User: The target is BioD, the ATP-dependent dethiobiotin synthetase from an unclassified Helicobacter.

Target sequence: MIIFISGTGTGIGKTFINIKINQALIKKGYKICSLKPIETGVIKQPQDAILHKKNQSNKLKLDDICFYTFSTPSSPFVADINNIIDINLLKQKVKSLEKQYDIVLIEGAGGLFVPIKKNYFFIDLIKELESICFLICSDKLGCINEILVHREALKNRNIKFISIINLFNESSFLEISYPFLKDLDNNFIFQMQEKELLDYILLLKN

Starting minibinder, 79 residues: HEFRLSPRRRQEYLDFLMIIAEDFGFTEEEKEELAEEALNFLEAIAREEGMTLEEFHSLLMRFLAEDFDEFVEEFRRRR

This is the structural model for those sequences.
Amino acid sequence: MIIFISGTGTGIGKTFINIKINQALIKKGYKICSLKPIETGVIKQPQDAILHKKNQSNKLKLDDICFYTFSTPSSPFVADINNIIDINLLKQKVKSLEKQYDIVLIEGAGGLFVPIKKNYFFIDLIKELESICFLICSDKLGCINEILVHREALKNRNIKFISIINLFNESSFLEISYPFLKDLDNNFIFQMQEKELLDYILLLKN
Amino acid sequence: HEFRLSPRRRQEYLDFLMIIAEDFGFTEEEKEELAEEALNFLEAIAREEGMTLEEFHSLLMRFLAEDFDEFVEEFRRRR
Repeated sequence: MIIFISGTGTGIGKTFINIKINQALIKKGYKICSLKPIETGVIKQPQDAILHKKNQSNKLKLDDICFYTFSTPSSPFVADINNIIDINLLKQKVKSLEKQYDIVLIEGAGGLFVPIKKNYFFIDLIKELESICFLICSDKLGCINEILVHREALKNRNIKFISIINLFNESSFLEISYPFLKDLDNNFIFQMQEKELLDYILLLKN
Repeated sequence: HEFRLSPRRRQEYLDFLMIIAEDFGFTEEEKEELAEEALNFLEAIAREEGMTLEEFHSLLMRFLAEDFDEFVEEFRRRR
């Protein structure tokens, strides 16, 4: 099973959520690997990929976790001036790991419509990997529009997903945004509801 | 306003820091002390800089990737 952790933006807690999921599943006895295939804004070493490496007990090396690094703090498309990203090779590496591990966790760079190639976005990779999308959502004012737009894009592509709300502004969010969102569907989980998240993952595994 | 974590959010970050500290061979008590010291250090920076919670989260993640191993070595030397 492949779980793709994406978000409505950058800096919204994708790596934090990925590490929590990884540790909780390891404690349940699953064979897990955790990947950051593309990392941009790298100065010395890829920060997110290092955290992925440090928090998994398998024999994967950093180069097995992070396939492409770029110094430019931008989308992969903009950063990849030499056009070195090979999407087919990336997909083959992930699919090979899916045969070796119970769950492959993948962290994207930025959000669903971040371009990797001119006409190829992370949402296309999520679809082609036949992955389940964990959409990490901001709780800032205006988040309802961002959440609905991203969920619509996933629904229109028949991508199975859940929405995880990362609460940086809890009081404001619960007062302003949550009254609307609670009446949608049951695909919303808050980051502090780890048990509900694990129950969902275990249901999908079976 | 001065930066402040709610008690629930603060405990969430403490638990996360203890997850990160697992591979360093500490006792449970030592992991709790290390996590508390690291969080106090980062909270002091966040207060000085007037950070939002989102900015604090970015500081925490960068600290864990780049500086935590050195922080752990300093912690060991004091014990």

Where does the binder sit?

Model: Its first and third helices cover the target's helical residues F16, I19, K20, Q47, L51 and K54, and the loop around F168. All structures and outcomes here are model predictions, plausible but untested. Each design is compared with the template, the best binder so far.

User: What is the expected outcome of the binder swap A65→V?

Model: Binding is likely comparable. Valine rests against target Q47 and L51 in the third helix's contact patch, as alanine does, so a little extra bulk seems tolerated. The template keeps alanine.

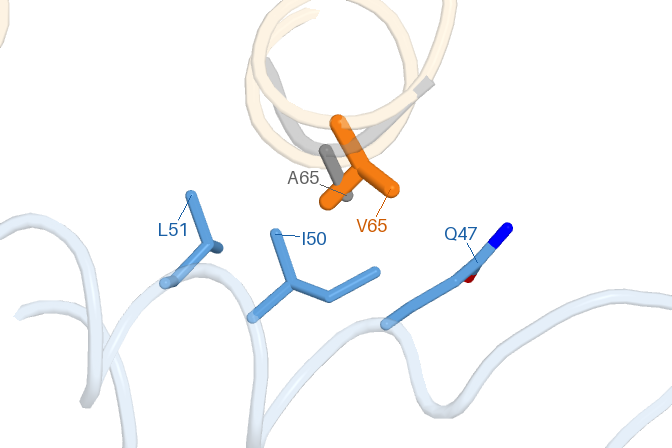
A65→V beside target Q47, I50 and L51, with the old side chain gray, the new one orange and target residues blue. The close-ups each come from a single predicted structure, whose polar contacts are dashed; some don't hold up in repeat predictions, and the text doesn't count them.

User: Will the target be bound less tightly after E66→F?

Model: No, more tightly, the model predicts. Glutamate hydrogen-bonds to target Q47, whereas phenylalanine lies across Q45, Q47 and I50. Covering that surface with a nonpolar ring probably outweighs the lost bond. F66 joins the template.

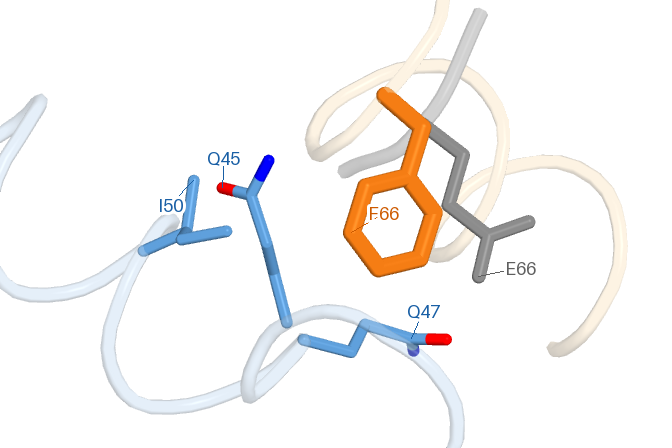
E66→F with target Q45, Q47 and I50.

User: How do R8→Y and E22→M together change affinity?

Model: They probably leave it unchanged. On the first helix, tyrosine gives up arginine's salt bridge to target E170 and only grazes Q191, a former hydrogen-bond partner. Methionine brushes target Q23, where glutamate has no lasting contact. Neither swap is kept.

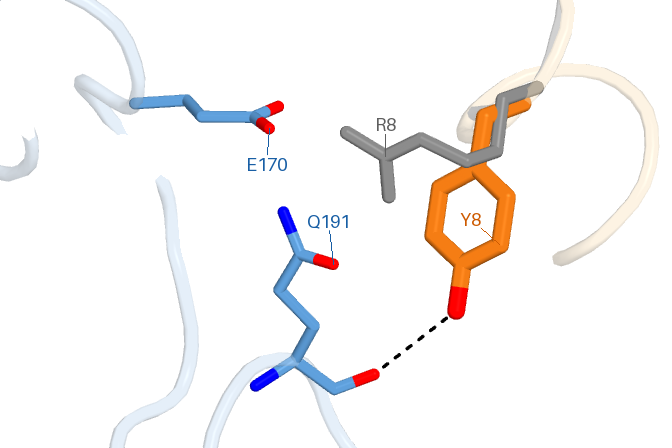
R8→Y with target E170 and Q191.

User: Would L64→Y tighten or loosen the grip?

Model: Likely loosen it. Tyrosine retains the backbone hydrogen bond to target K54, adds packing against I19, L51 and K54, and hydrogen-bonds to N55. Those gains don't explain the result, though binder A65 does lose touch with target Q47. Leucine stays.

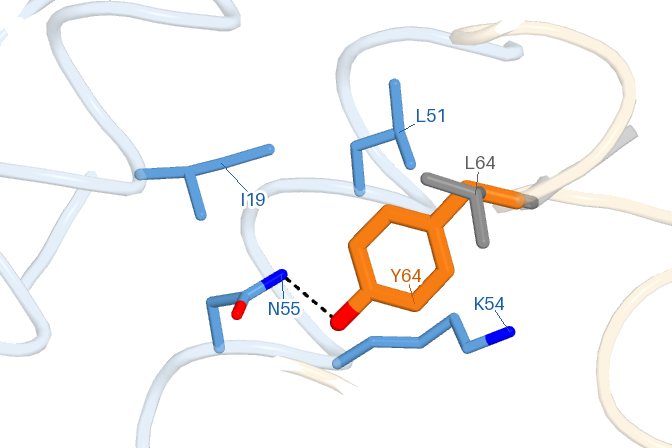
L64→Y with target I19, L51, K54 and N55.

User: Explain briefly how L64→Q changes binding.

Model: It is predicted to erode binding greatly. Glutamine meets target L51 but loses the backbone bond to K54, and binder M61 leaves L51. Since both replacements fare worse, leucine's size and nonpolar character may help seat the third helix.

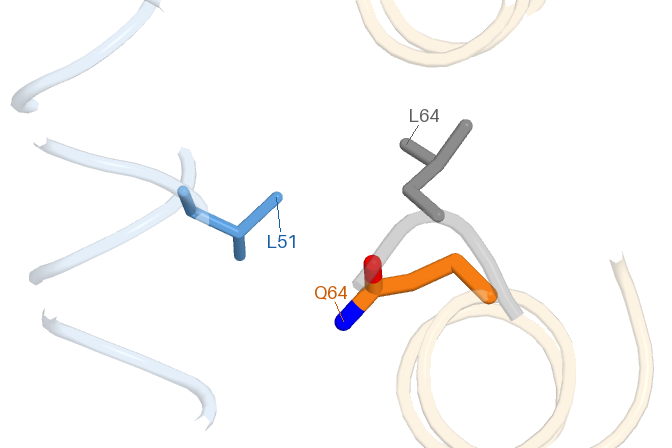
L64→Q with target L51.

User: What should I expect from the binder's F16→W?

Model: Likely similar binding. Phenylalanine contacts the target's own F16, I19 and K20, and tryptophan retains F16 and I19. Either ring appears to suit this largely hydrophobic patch, so the template is unchanged.

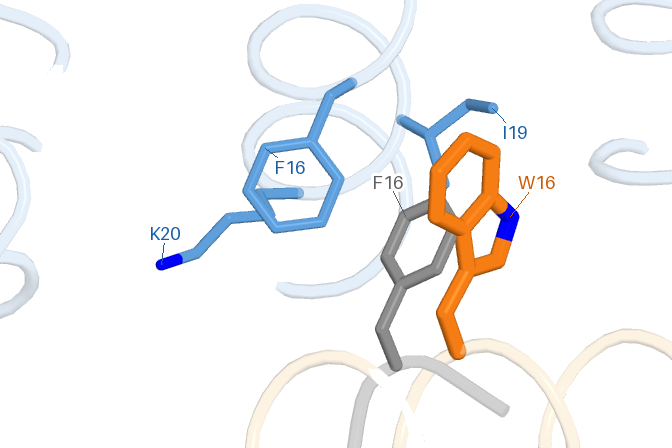
Binder F16→W with target F16, I19 and K20.

User: Is the target held less tightly after R62→E?

Model: No, about equally tightly in the prediction. Arginine leans on target Q47, while glutamate hardly reaches it. Even the reversed charge seems to matter little. Arginine remains.

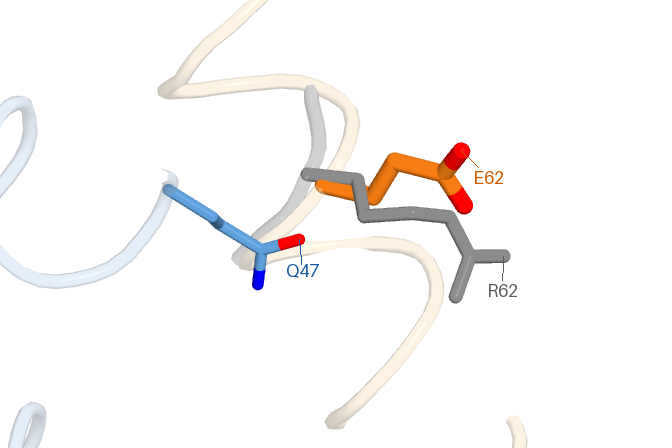
R62→E with target Q47.

User: What does Y13→G do to affinity?

Model: It probably lowers it. Tyrosine presses against target F16, and glycine has no side chain to take its place. Glycine may also destabilize the first helix. Y13 stays.

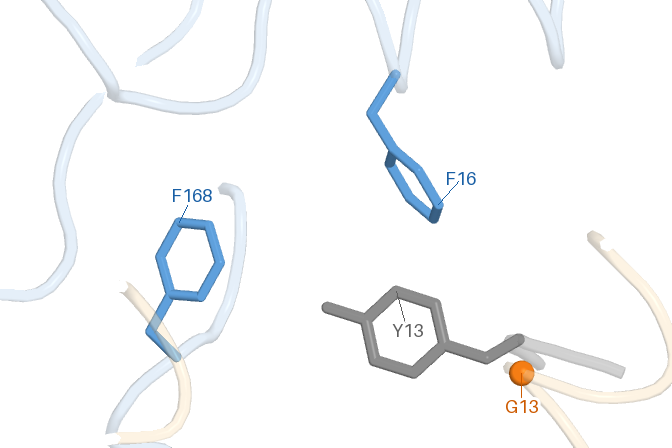
Y13→G with target F16 and F168.

User: Would A65→M tighten or loosen the hold?

Model: The prediction is a looser hold. Methionine keeps target Q47 but loses alanine's contact with L51 and its backbone bond to K54. The site apparently accommodates valine but not this longer chain, so the swap is dropped.

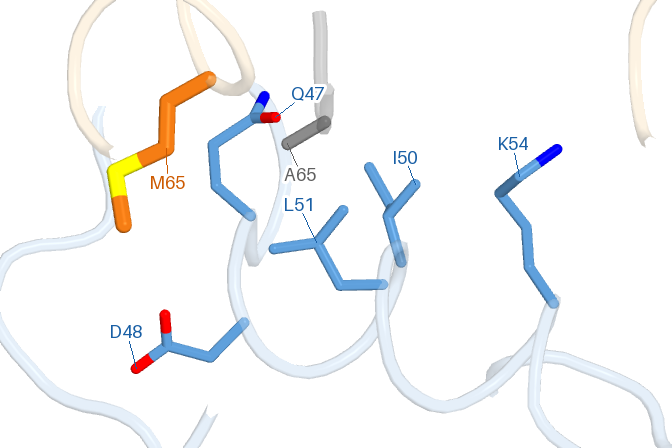
A65→M with target Q47, D48, I50, L51 and K54.

User: How do R62→N and A65→N together affect binding?

Model: They are expected to weaken it sharply. Position 62 lets go of target Q47, position 65 loses L51 and the K54 bond, and binder F66 slips off Q45 and I50. A polar group may fit poorly at 65, but this design cannot separate the swaps. Both are discarded.

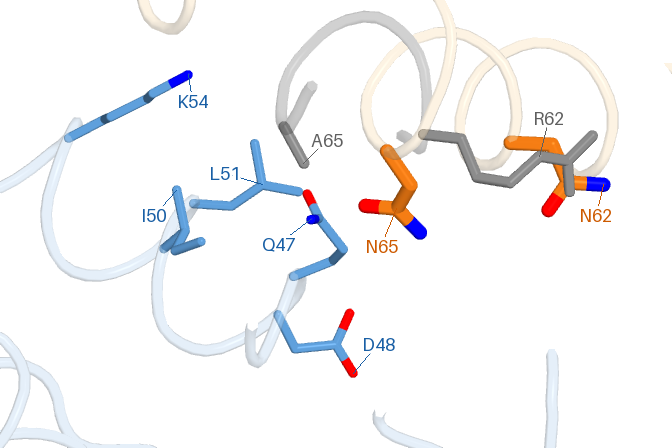
R62→N and A65→N with target Q47, D48, I50, L51 and K54.

User: What is the outlook for the binder's I19→M?

Model: Binding is likely improved. Isoleucine contacts target Q23, while methionine reaches K20 as well. Its longer, flexible chain may settle better along their hydrocarbon portions. M19 is carried forward.

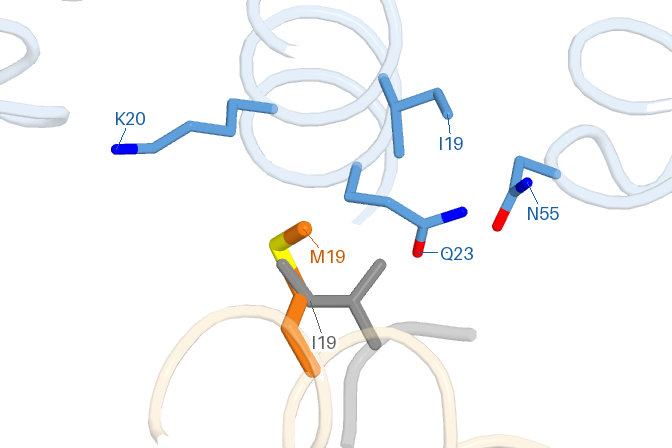
Binder I19→M with target I19, K20, Q23 and N55.

User: Will binding be weaker after L53→N and E54→Q?

Model: No, it is predicted to be stronger. Leucine only skims target F168 and N169, whereas asparagine rests on F168 and hydrogen-bonds to its backbone and to N169. Glutamine trades glutamate's salt bridge with target K140 for a hydrogen bond to the G11 backbone and contact with F168. Amides plausibly suit these loops' available backbone groups, though the credit belongs to the pair. Both enter the template.

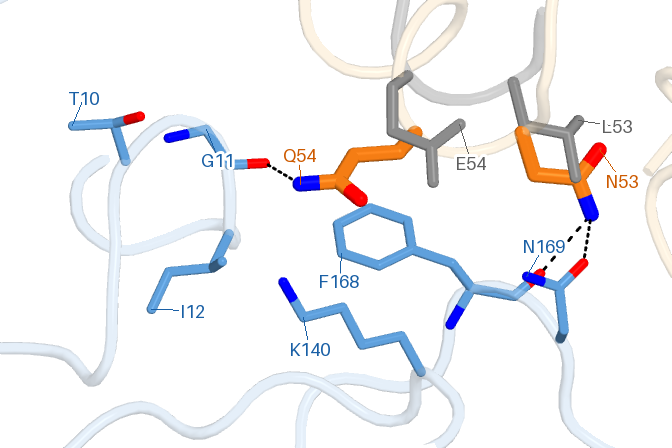
L53→N and E54→Q with target T10, G11, I12, K140, F168 and N169.

User: How does S58→Q change affinity?

Model: Probably not appreciably. Serine makes no persistent target contact, and glutamine merely brushes G11, apparently too lightly to matter. Serine stays.

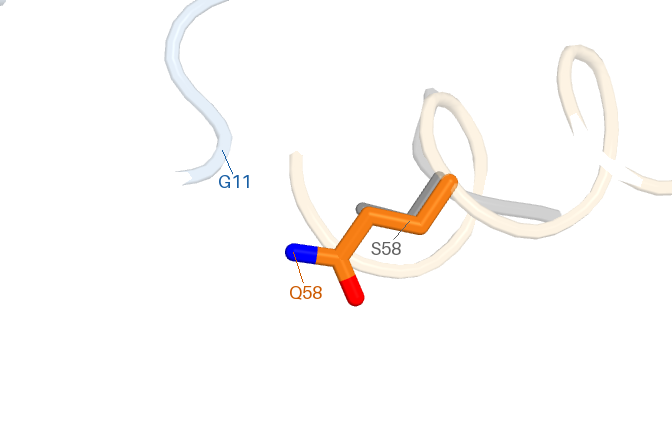
S58→Q with target G11.

User: Would F66→Q tighten or loosen the grip?

Model: Loosen it, most likely. The ring's coverage of target Q45, Q47 and I50 shrinks to a faint touch on Q47. Both glutamate and glutamine trail phenylalanine, suggesting a preference for a broad nonpolar face. F66 is retained.

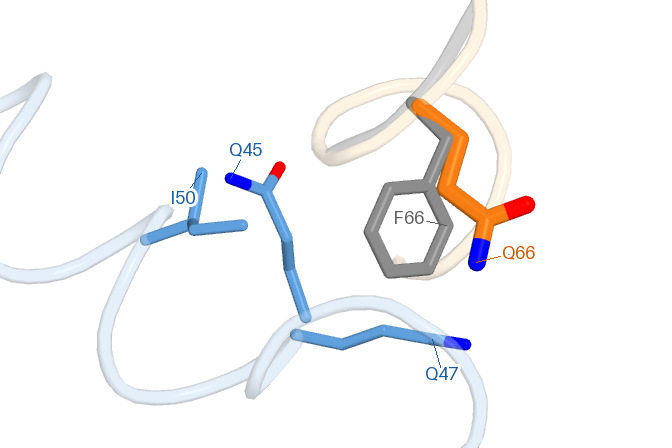
F66→Q with target Q45, Q47 and I50.

User: What does R62→S do?

Model: It should leave binding about as is. In this template, arginine only grazes target Q47, as does serine, so the long side chain seems dispensable. The swap is not adopted.

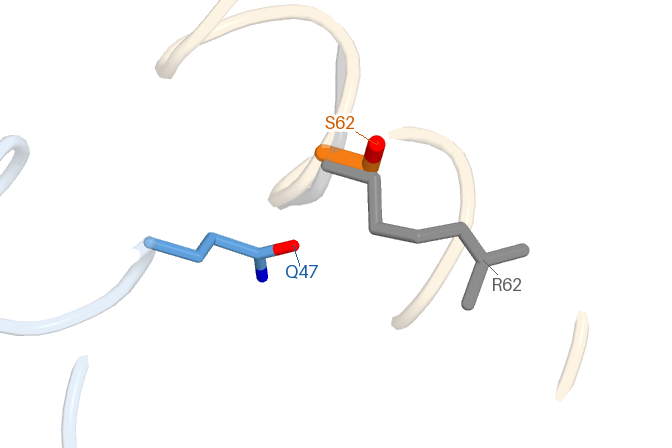
R62→S with target Q47.

User: What is the expected result of R8→Q?

Model: Likely comparable binding. Glutamine gives up the salt bridge with target E170 and settles against M192. Either the bridge contributes little or the new contact compensates. Arginine stays.

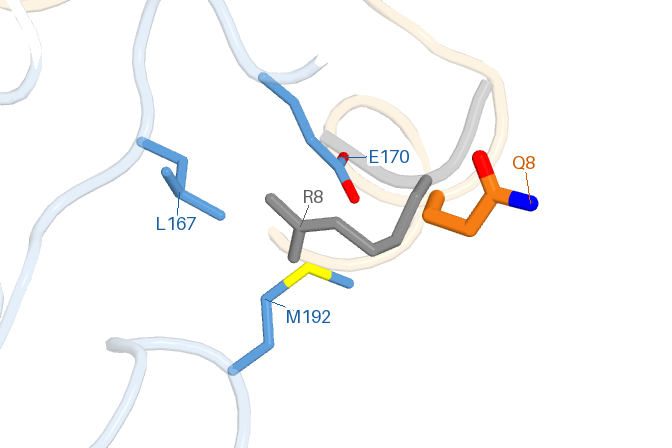
R8→Q with target L167, E170 and M192.

User: Will the target be bound less tightly after I20→F and A65→G?

Model: Yes, the model expects so. Phenylalanine lies against target I19, L51, K54 and N55, where isoleucine just skims I19 and N55. Glycine keeps the backbone bond to K54 but loses Q47 and L51. That loss, or crowding by the ring, could be responsible. Neither is kept.

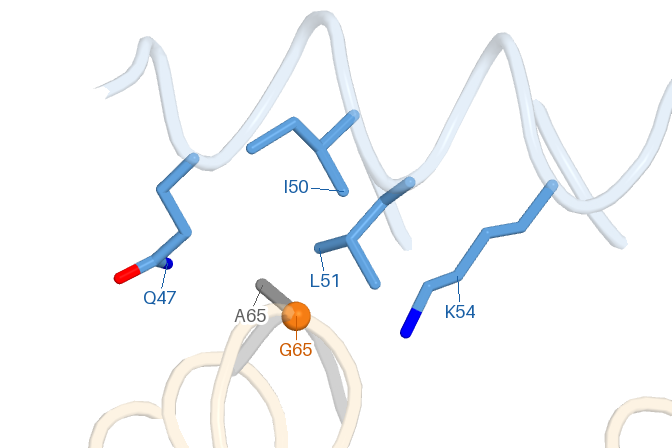
A65→G with target Q47, I50, L51 and K54.

User: Which design is best overall?

Model: The one carrying E66→F, I19→M, L53→N and E54→Q. It is predicted to bind far better than the start, with a confidently modelled interface.

Final sequence: HEFRLSPRRRQEYLDFLMMIAEDFGFTEEEKEELAEEALNFLEAIAREEGMTNQEFHSLLMRFLAFDFDEFVEEFRRRR

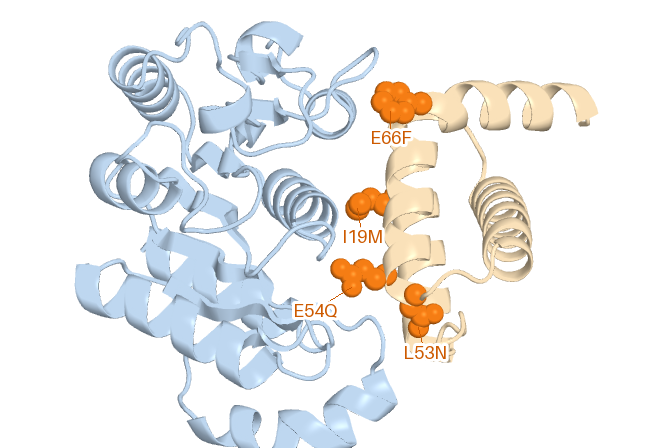
The whole final complex, with the target pale blue, the binder pale orange and side chains that differ from the start as orange spheres.

User: What does this target want from a binder?

Model: The predictions favor nonpolar cover at the center. Binder Y13, F16, H57 and M61 surround target F16, with tryptophan also acceptable at 16. Methionine is favored at binder 19, beside target Q23, and phenylalanine at 66, over target Q45, Q47 and I50. Position 64 prefers leucine, and 65 a small nonpolar residue, alanine or valine, against target L51.

At the target's G11 and F168 loops, the predictions favor the binder's paired amides, N53 and Q54. Binder E12 and D69 form salt bridges with target K20 and K54, though no swap probes their value. Binder positions 8, 58 and 62 appear tolerant.

The predictions argue against glycine at 13, tyrosine or glutamine at 64, methionine at 65, and glutamate or glutamine at 66. They also disfavor pairing asparagines at 62 and 65, or F20 with G65.